# Reading a nanobody interface, mutant by mutant

The starting design is a 116-residue nanobody that sits against the strands, loops and a short helical stretch of its target, a DUF3168 domain-containing protein. All structures and binding outcomes here come from computation, and none has been measured.

Target: MVLAVERLLEELKARFDVPVFTKVPRYEAPGLFIRVDAGEPRASTVVSEDTLMAVQVYGGDLDETITLIGRLRQYLMDECYRVNPHIVWWREEAGPHEFPDPDTDTHTRYQLTGVLTTTLDLPA

Starting nanobody: EVQLVESGGGLVQPGRSLTLSCAASGFDIDYSLLGWYRQAPGKQRELVAAIRKDLILYADSVKGRFTISRDNAKNSIYLQMNSLRPEDTALYYCAALNPPRYKEYWGQGTQVTVSS

A model of the two together, with the target as the first chain:
């Protein structure tokens, strides 16, 4: 069984030329990176599930940060379900907005949220 | 108006073949998660096969005998059922999760009866 967050991580790592994490690096964080924070999956059909995702971009430069989350938004809305057979749909809940991380003063953080629908694997 | 219409059911002898069709209207099946399900009398409905783009899934009970396929030009999916057995007797349903509407749709079903 492959979790929805694992499928999204694989896609983002393949599509974008920046590091992608599920946890913010404690030390020596890259100057520009993506973080994915996934909620609990819920069944949507017998063969699919829905997972609430918060997708964040951390950047030291504001223009780079805004550019990347805009590209990320466009990928999620227009591309991901077309290129990965296990990603059925992305439904945006909140578009990109500044969402400060109180644990850092070296990075700006922007966040978007949505529901990712993915296929469930069946036993072989 | 979204509709799924199954056809191709019937009475057949064991070991024979049958092809079911499901015609979709009111939405494009290109990116939908579609499937064939069946329900025998007194039993729960079970998945037979599912298809989305290049992803194809089969129930263990039908692997090697049944083939799901898709024809985007006809907006239809098919179930080729070979080497039919009496335990394949059921009402067969087509179902689809339509991503833009974020809703699951079901057909009315077509009966398959495998008997000597």
């Amino acid at each position: 069984m492959v979790l929805a967050v694992e499928r999204l991580l694989e896609e983002l790592k393949a599509r974008f030329d920046v590091p992608v994490f599920t946890k913010v690096p404690r030390y020596e964080a890259p100057g520009l990176f993506i973080r994915v924070d996934a909620g609990e999956p819920r069944a949507s059909t017998v063969v699919s599930e829905d997972t609430l995702m918060a997708v964040q971009v951390y950047g030291g430069d504001l223009d780079e940060t805004i550019t990347l989350i805009g590209r990320l938004r466009q990928y999620l809305m227009d591309e991901c379900y077309r290129v990965n057979p296990h990603i059925v749909w992305w439904r945006e809940e909140a578009g990109p907005h500044e969402f400060p991380d109180p644990d850092t003063d070296t990075h700006t953080r922007y966040q978007l949220t949505g529901v990712l629908t993915t296929t469930l694997d069946l036993p072989a | 108006e979204v509709q799924l219409v199954e056809s191709g059911g019937g009475l057949v002898q064991p070991g024979r073949s049958l092809t079911l069709s499901c015609a979709a209207s009111g939405f494009d099946i290109d990116y939908s998660l579609l499937g064939w399900y069946r329900q025998a009398p007194g039993k729960q409905r079970e998945l037979v096969a599912a298809i989305r783009k290049d992803l194809i899934l089969y129930a263990d009970s039908v692997k090697g005998r049944f083939t799901i396929s898709r024809d985007n030009a006809k907006n239809s999916i098919y179930l080729q059922m070979n080497s039919l057995r009496p335990e394949d007797t059921a009402l067969y349903y087509c179902a689809a999760l339509n991503p833009p509407r974020y809703k699951e749709y079901w057909g009315q079903g077509t009966q398959v009866t495998v008997s000597s």

Numbering runs sequentially along each chain, not by an antibody scheme. In the binder's CDR1, Y31 lies against target Y81 and R82, while L33 joins framework residues Y37 and L47 around target V46 and V47. In CDR2, R52 hydrogen-bonds to the target backbone at Y81, N84, P85 and I87, and K53 does so at R82. Binder L55 meets target H86 and T119, and binder L57 meets target L122. CDR3 covers target T45, W89, R91 and T117.

Each mutant is made from the current lead, initially this design, and compared with it. All replacements are in the binder.

## 1. R52L and P99I

Q: Would R52L with P99I tighten or loosen the predicted grip on the target?

A: Neither, likely, so the current lead stays. Leucine cannot make arginine's side-chain hydrogen bonds and instead rests on target V47, V88 and T119. In CDR3, I99 leaves target W89 for V88 and T117, and its backbone hydrogen-bonds to target R91. The binder shifts, and the new contacts may offset the lost ones.

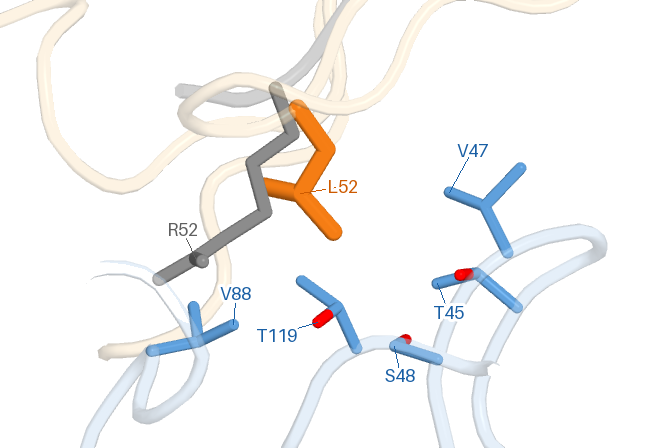
R52L near target V47, V88 and T119, with the old binder laid onto the new pose, the old side chain gray, the new one orange and target residues blue. Throughout, dashed lines are the polar contacts of just the one model drawn; the text follows the consensus of the predictions, so the two can differ.

## 2. P99V and Y102S

Q: If P99V and Y102S were adopted in CDR3, would they be worth keeping?

A: Not especially; predicted binding barely changes, and neither is kept. V99 only grazes target W89, and the small S102 loses tyrosine's contacts with target W89, R91 and T117. Binder L33 gains target V88, but that hardly explains why the losses cost so little.

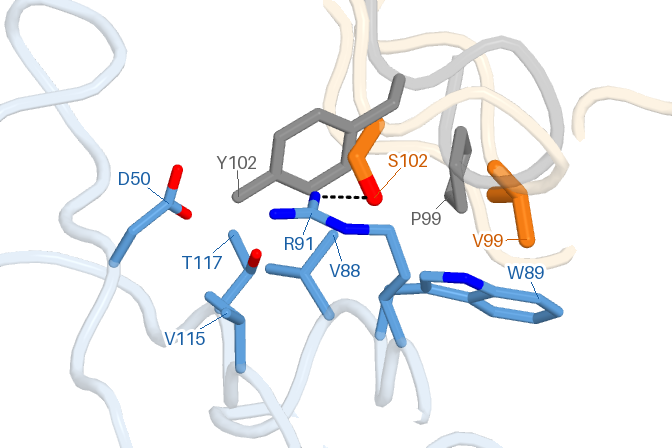
Y102S and P99V with target V88, W89, R91 and T117.

## 3. Y31R and P99I

Q: Is the Y31R, P99I mutant worth synthesizing if the goal is tighter binding?

A: No, it is predicted to bind far worse, and it cannot be placed reliably on the target. Arginine removes a ring from beside target Y81 and brings positive charge near target R82. Repulsion is plausible, though P99I may contribute.

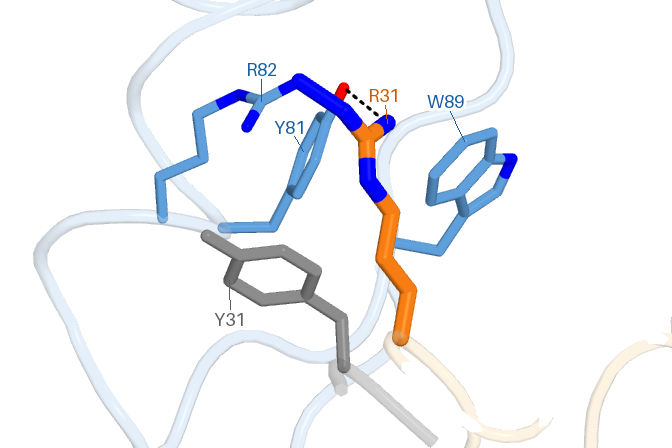
Y31R with target Y81, R82 and W89.

## 4. R52V and L55Q

Q: Do R52V and L55Q strengthen how the binder holds onto the target?

A: No, modelled binding gets weaker, and the binder's position becomes uncertain. Valine cannot supply arginine's hydrogen bonds to the target backbone, and glutamine puts a polar group where leucine meets target H86 and T119. Either could be responsible.

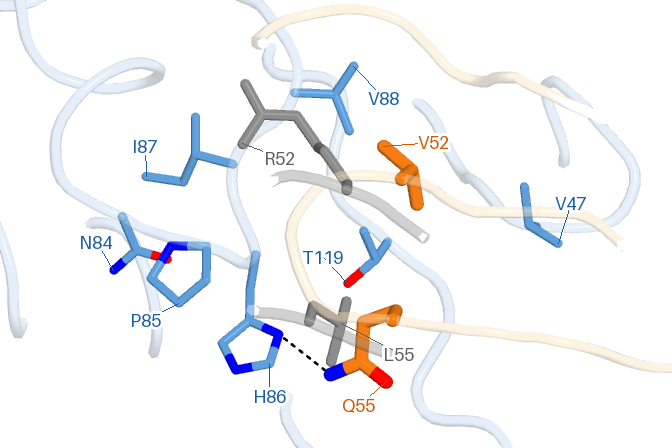
R52V and L55Q with target N84 through V88 and T119.

## 5. R52Y and L55I

Q: True or false: R52Y with L55I would boost the binder's affinity.

A: False; predicted affinity falls steeply. With no dependable arrangement to inspect, the cause is a guess: a rigid ring may fit poorly where flexible arginine reaches the target backbone, and isoleucine branches closer to the main chain than leucine does.

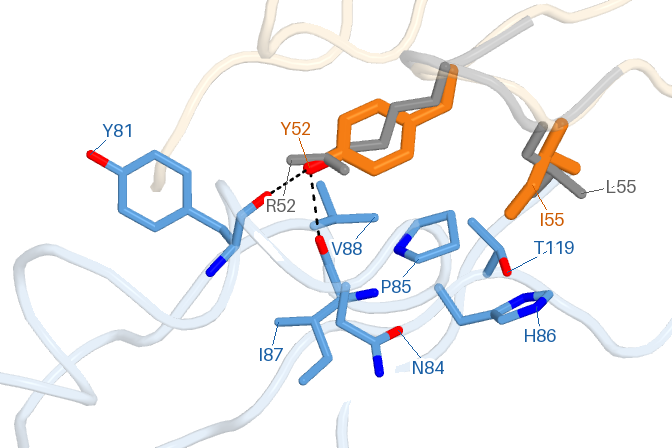
R52Y and L55I with target Y81, P85, H86 and T119.

## 6. K53L and Y58W

Q: Do K53L and Y58W, both in CDR2, leave binding intact?

A: Yes, and they are predicted to improve it, making this mutant the current lead. Position 53 trades a hydrogen bond to the backbone of target R82 for contact with target P85, whose nonpolar ring suits leucine. W58 brushes target L122, whereas tyrosine has no lasting partner. Binder L55 also gains target P85, and binder L97 gains target V88. Covering the proline may help, but neither replacement is tested alone.

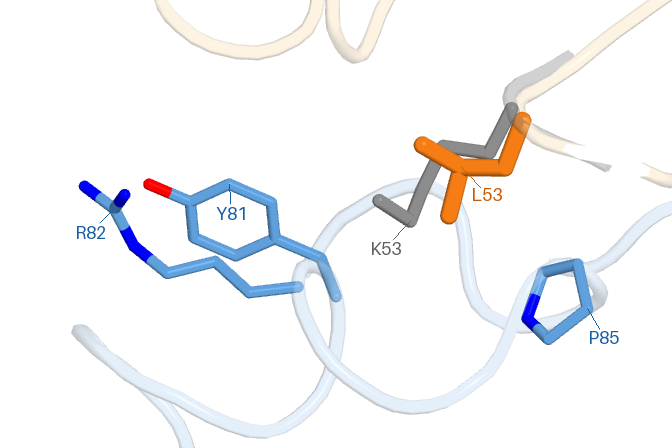
K53L with target Y81, R82 and P85.

## 7. R52Q and L55V

Q: Would R52Q with L55V tighten or loosen the grip on the target?

A: Loosen it greatly, by prediction, leaving no trustworthy placement. Glutamine is neutral and shorter than arginine, so it may miss the target backbone. Valine may likewise fall short of target P85, H86 and T119, which leucine reaches.

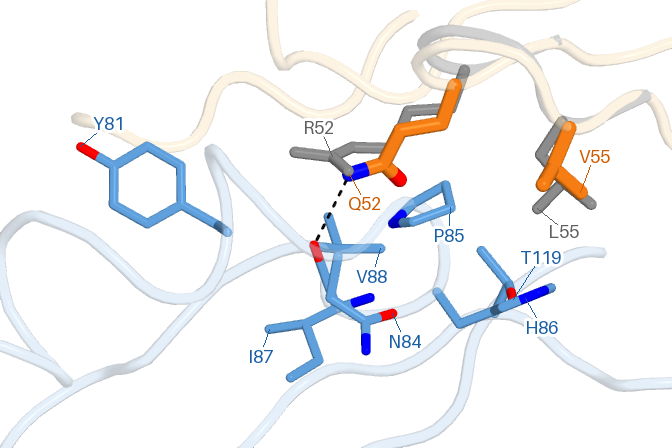
R52Q and L55V with target Y81, N84 through V88 and T119.

## 8. P99Y

Q: If P99Y were adopted, would it be worth keeping for binding purposes?

A: No, computed binding declines with it. Tyrosine still leans on target W89, but the backbone hydrogen bond to that residue disappears. Proline's rigidity may help hold CDR3 in a suitable shape, although the contacts alone do not establish this.

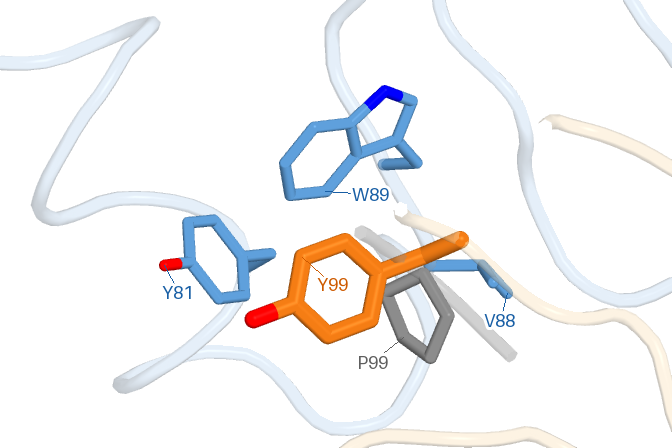
P99Y with target Y81, V88 and W89.

## 9. L55K

Q: Is the L55K mutant worth synthesizing for tighter binding?

A: No, it is expected to bind far worse, and its position on the target is unresolved. Here a single replacement carries the blame. Leucine nestles against target P85, H86 and T119, where lysine's charge would probably lose contact with water without finding a partner.

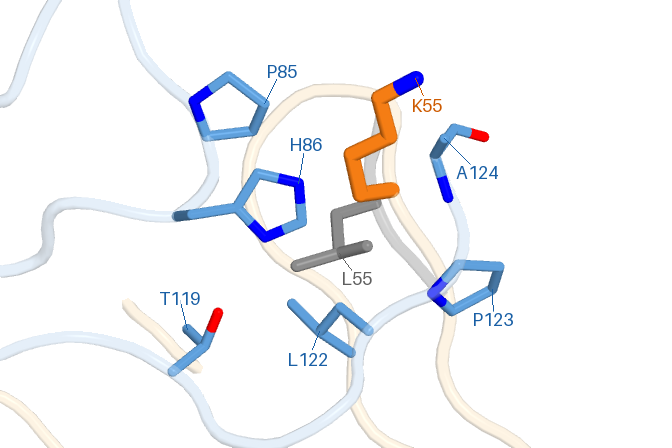
L55K with target P85, H86, T119 and L122.

## 10. L33N and P99L

Q: Do L33N and P99L strengthen the binder's hold?

A: No, predicted binding gets much weaker, with no clear way of docking. Polar asparagine replaces a leucine lying against target V47 and T119, which may spoil a largely nonpolar contact. P99L could also disturb CDR3 beside target W89, and the effects cannot be separated.

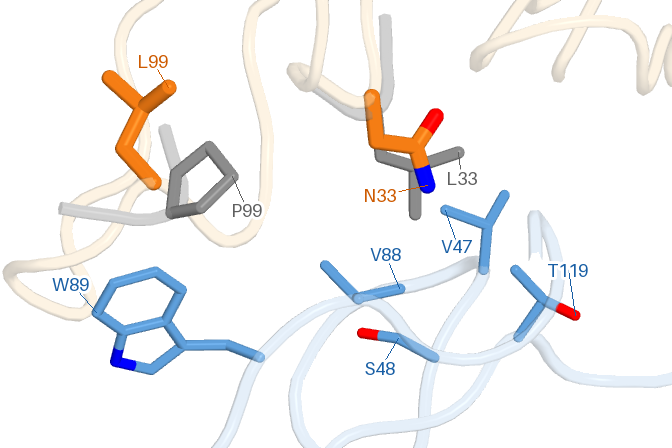
L33N and P99L with target V47, V88, W89 and T119.

## 11. A59I and P99F

Q: True or false: A59I with P99F would raise affinity for the target.

A: False; modelled affinity stays about level, and the current lead stands. Neither alanine nor isoleucine at CDR2 position 59 keeps in touch with the target. F99 loses the backbone hydrogen bond to target W89 but spreads across target V88, W89 and T117, perhaps compensating. Elsewhere, binder L57 and W58 take over target T119 and L122, respectively.

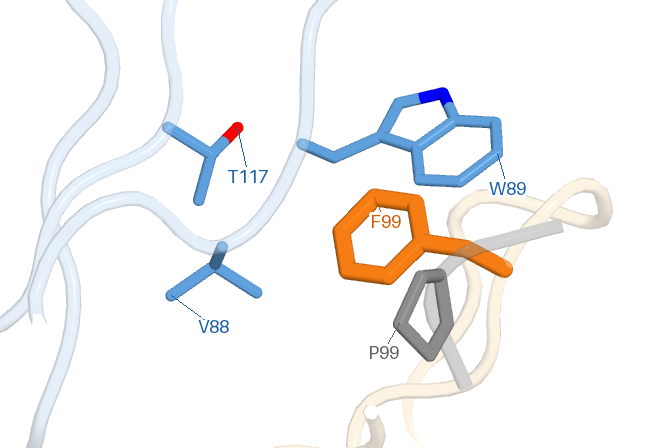
P99F with target V88, W89 and T117.

## 12. L53M and P100I

Q: Do L53M and P100I leave binding intact?

A: Yes, predicted binding is essentially untouched, and neither is carried forward. Methionine, nonpolar like leucine, keeps the contact with target P85 and extends to R82. In CDR3, position 100 swaps a faint touch on target W89 for one on Y81. Other contacts come and go with no evident net benefit.

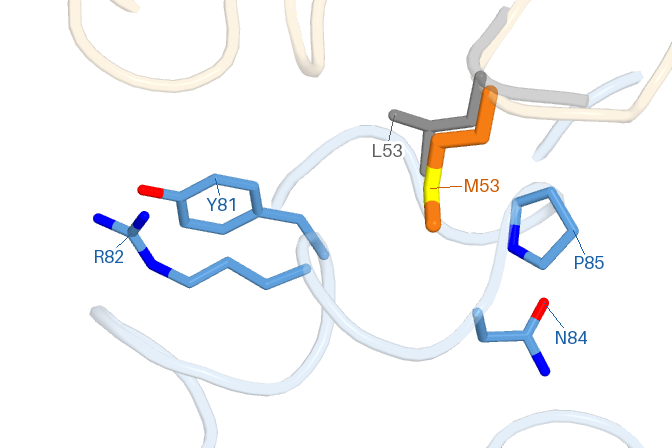
L53M with target Y81, R82, N84 and P85.

## 13. Y31D and L53E

Q: Would Y31D with L53E tighten or loosen the grip?

A: Loosen it sharply, according to the prediction, which finds no reliable fit. Acidic side chains might look attractive near target R82, but they replace a ring lying against target Y81 and R82 and a leucine covering target P85. That lost packing probably outweighs any charge attraction.

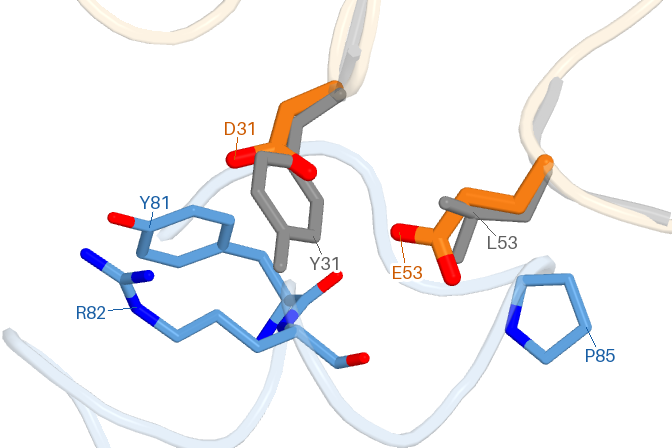
L53E and Y31D, laid onto the earlier design's pose, with target Y81, R82 and P85.

## 14. L53T

Q: If L53T were adopted, would it be worth keeping?

A: No, computed binding declines a great deal. Leucine sits firmly against target P85, whereas the shorter, more polar threonine scarcely reaches it. Together with the tolerance for methionine, this suggests that position 53 benefits from both length and nonpolar surface.

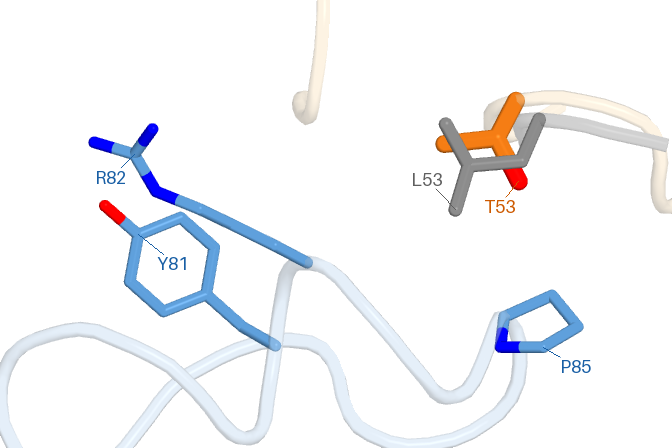
L53T with target Y81, R82 and P85.

## 15. R52Y

Q: Is a mutant with only R52Y worth synthesizing for tighter binding?

A: No, it is predicted to bind far worse and settles into no convincing position. Tyrosine thus does harm even without L55I. Its bulky ring probably cannot occupy the place where arginine bonds to the backbone of target Y81, N84, P85 and I87.

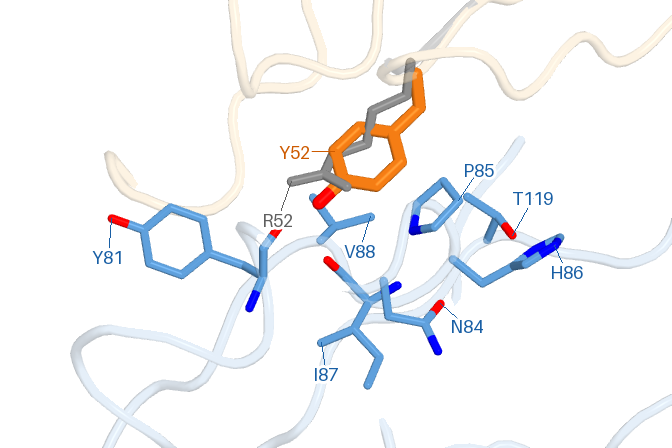
R52Y, laid onto the earlier design's pose, with target Y81 and N84 through V88.

## 16. R52K and Y102Q

Q: Do R52K and Y102Q strengthen how the binder holds on?

A: Yes, they strengthen predicted binding, and this mutant becomes the current lead. Lysine retains a flexible chain, a positive charge and the hydrogen bond to the backbone of target Y81. It lies along target P85 but gives up other bonds that arginine makes. Q102 keeps tyrosine's contacts with target W89 and R91, while exchanging hydrogen bonds to target D50 and T117 for one to the backbone of W90. An amide is well suited to pairing with a strand's backbone, but either replacement could account for the gain.

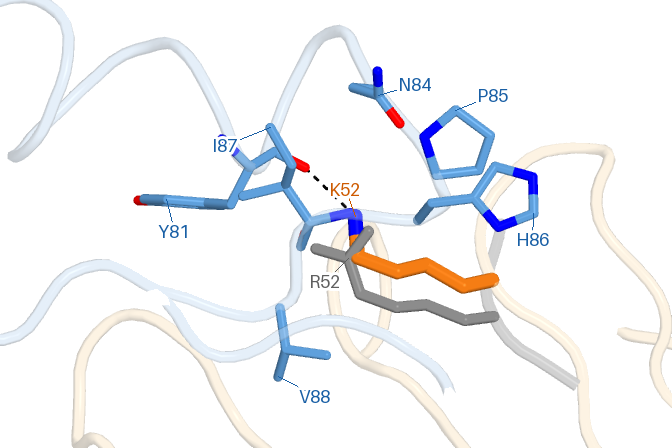
R52K with target Y81, N84, P85 and I87.

## 17. N98V

Q: True or false: N98V in CDR3 would boost the binder's affinity.

A: True, predicted affinity goes up, and N98V joins the current lead. Asparagine and valine both merely skim target W89, so the contacts do not explain the gain. Valine might steady the loop's shape.

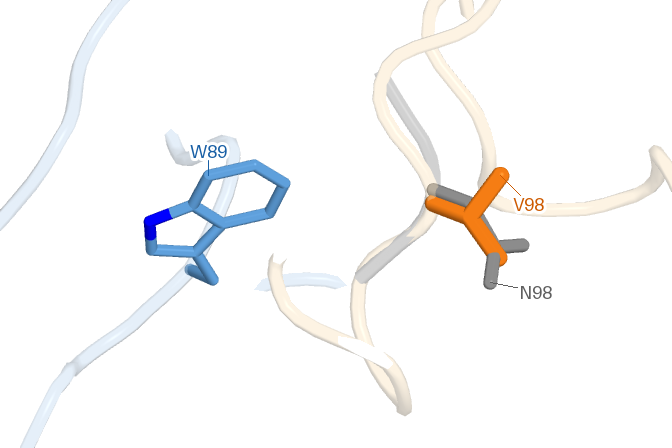
N98V with target W89.

## The resulting design

The best design carries R52K, K53L, Y58W, N98V and Y102Q. It is predicted to bind far better than the starting design, and its interface is modelled with confidence.

Final nanobody: EVQLVESGGGLVQPGRSLTLSCAASGFDIDYSLLGWYRQAPGKQRELVAAIKLDLILWADSVKGRFTISRDNAKNSIYLQMNSLRPEDTALYYCAALVPPRQKEYWGQGTQVTVSS

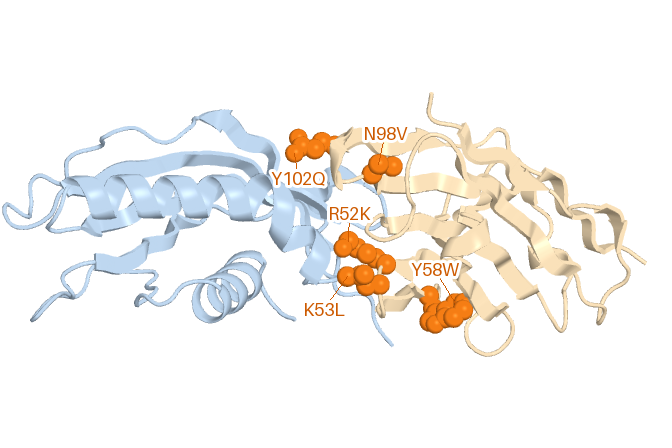
The whole final complex, with the target pale blue, the binder pale orange and side chains that differ from the start as orange spheres.

## What this target wants from a binder

The predictions favor nonpolar cover around target P85, beside a flexible hydrogen-bond donor. Binder position 52 does well with lysine or arginine, and the final K52 reaches the backbone of target Y81 and I87. Leucine there is tolerated alongside P99I, with a shifted pose. Binder position 53 suits leucine or methionine, and position 55 suits leucine against target P85, H86 and T119.

Around this center, the favored design keeps binder Y31 against target Y81 and R82, binder L33, Y37 and L47 over the target's V46 and V47 loop, and binder L57 on target T119 and L122. In CDR3, L97 covers target V88 and W89, and Q102 bonds to the backbone of target W90. Valine is preferred to asparagine at binder position 98, while no mutant that replaces binder P99 shows an advantage.

The predictions most clearly disfavor tyrosine at binder position 52, threonine at 53 and lysine at 55, with a smaller penalty for tyrosine at 99. Charged residues at binder position 31, asparagine at 33 and glutamate at 53 also look best avoided, as do valine or glutamine at 52 or 55, though that evidence comes only from paired replacements.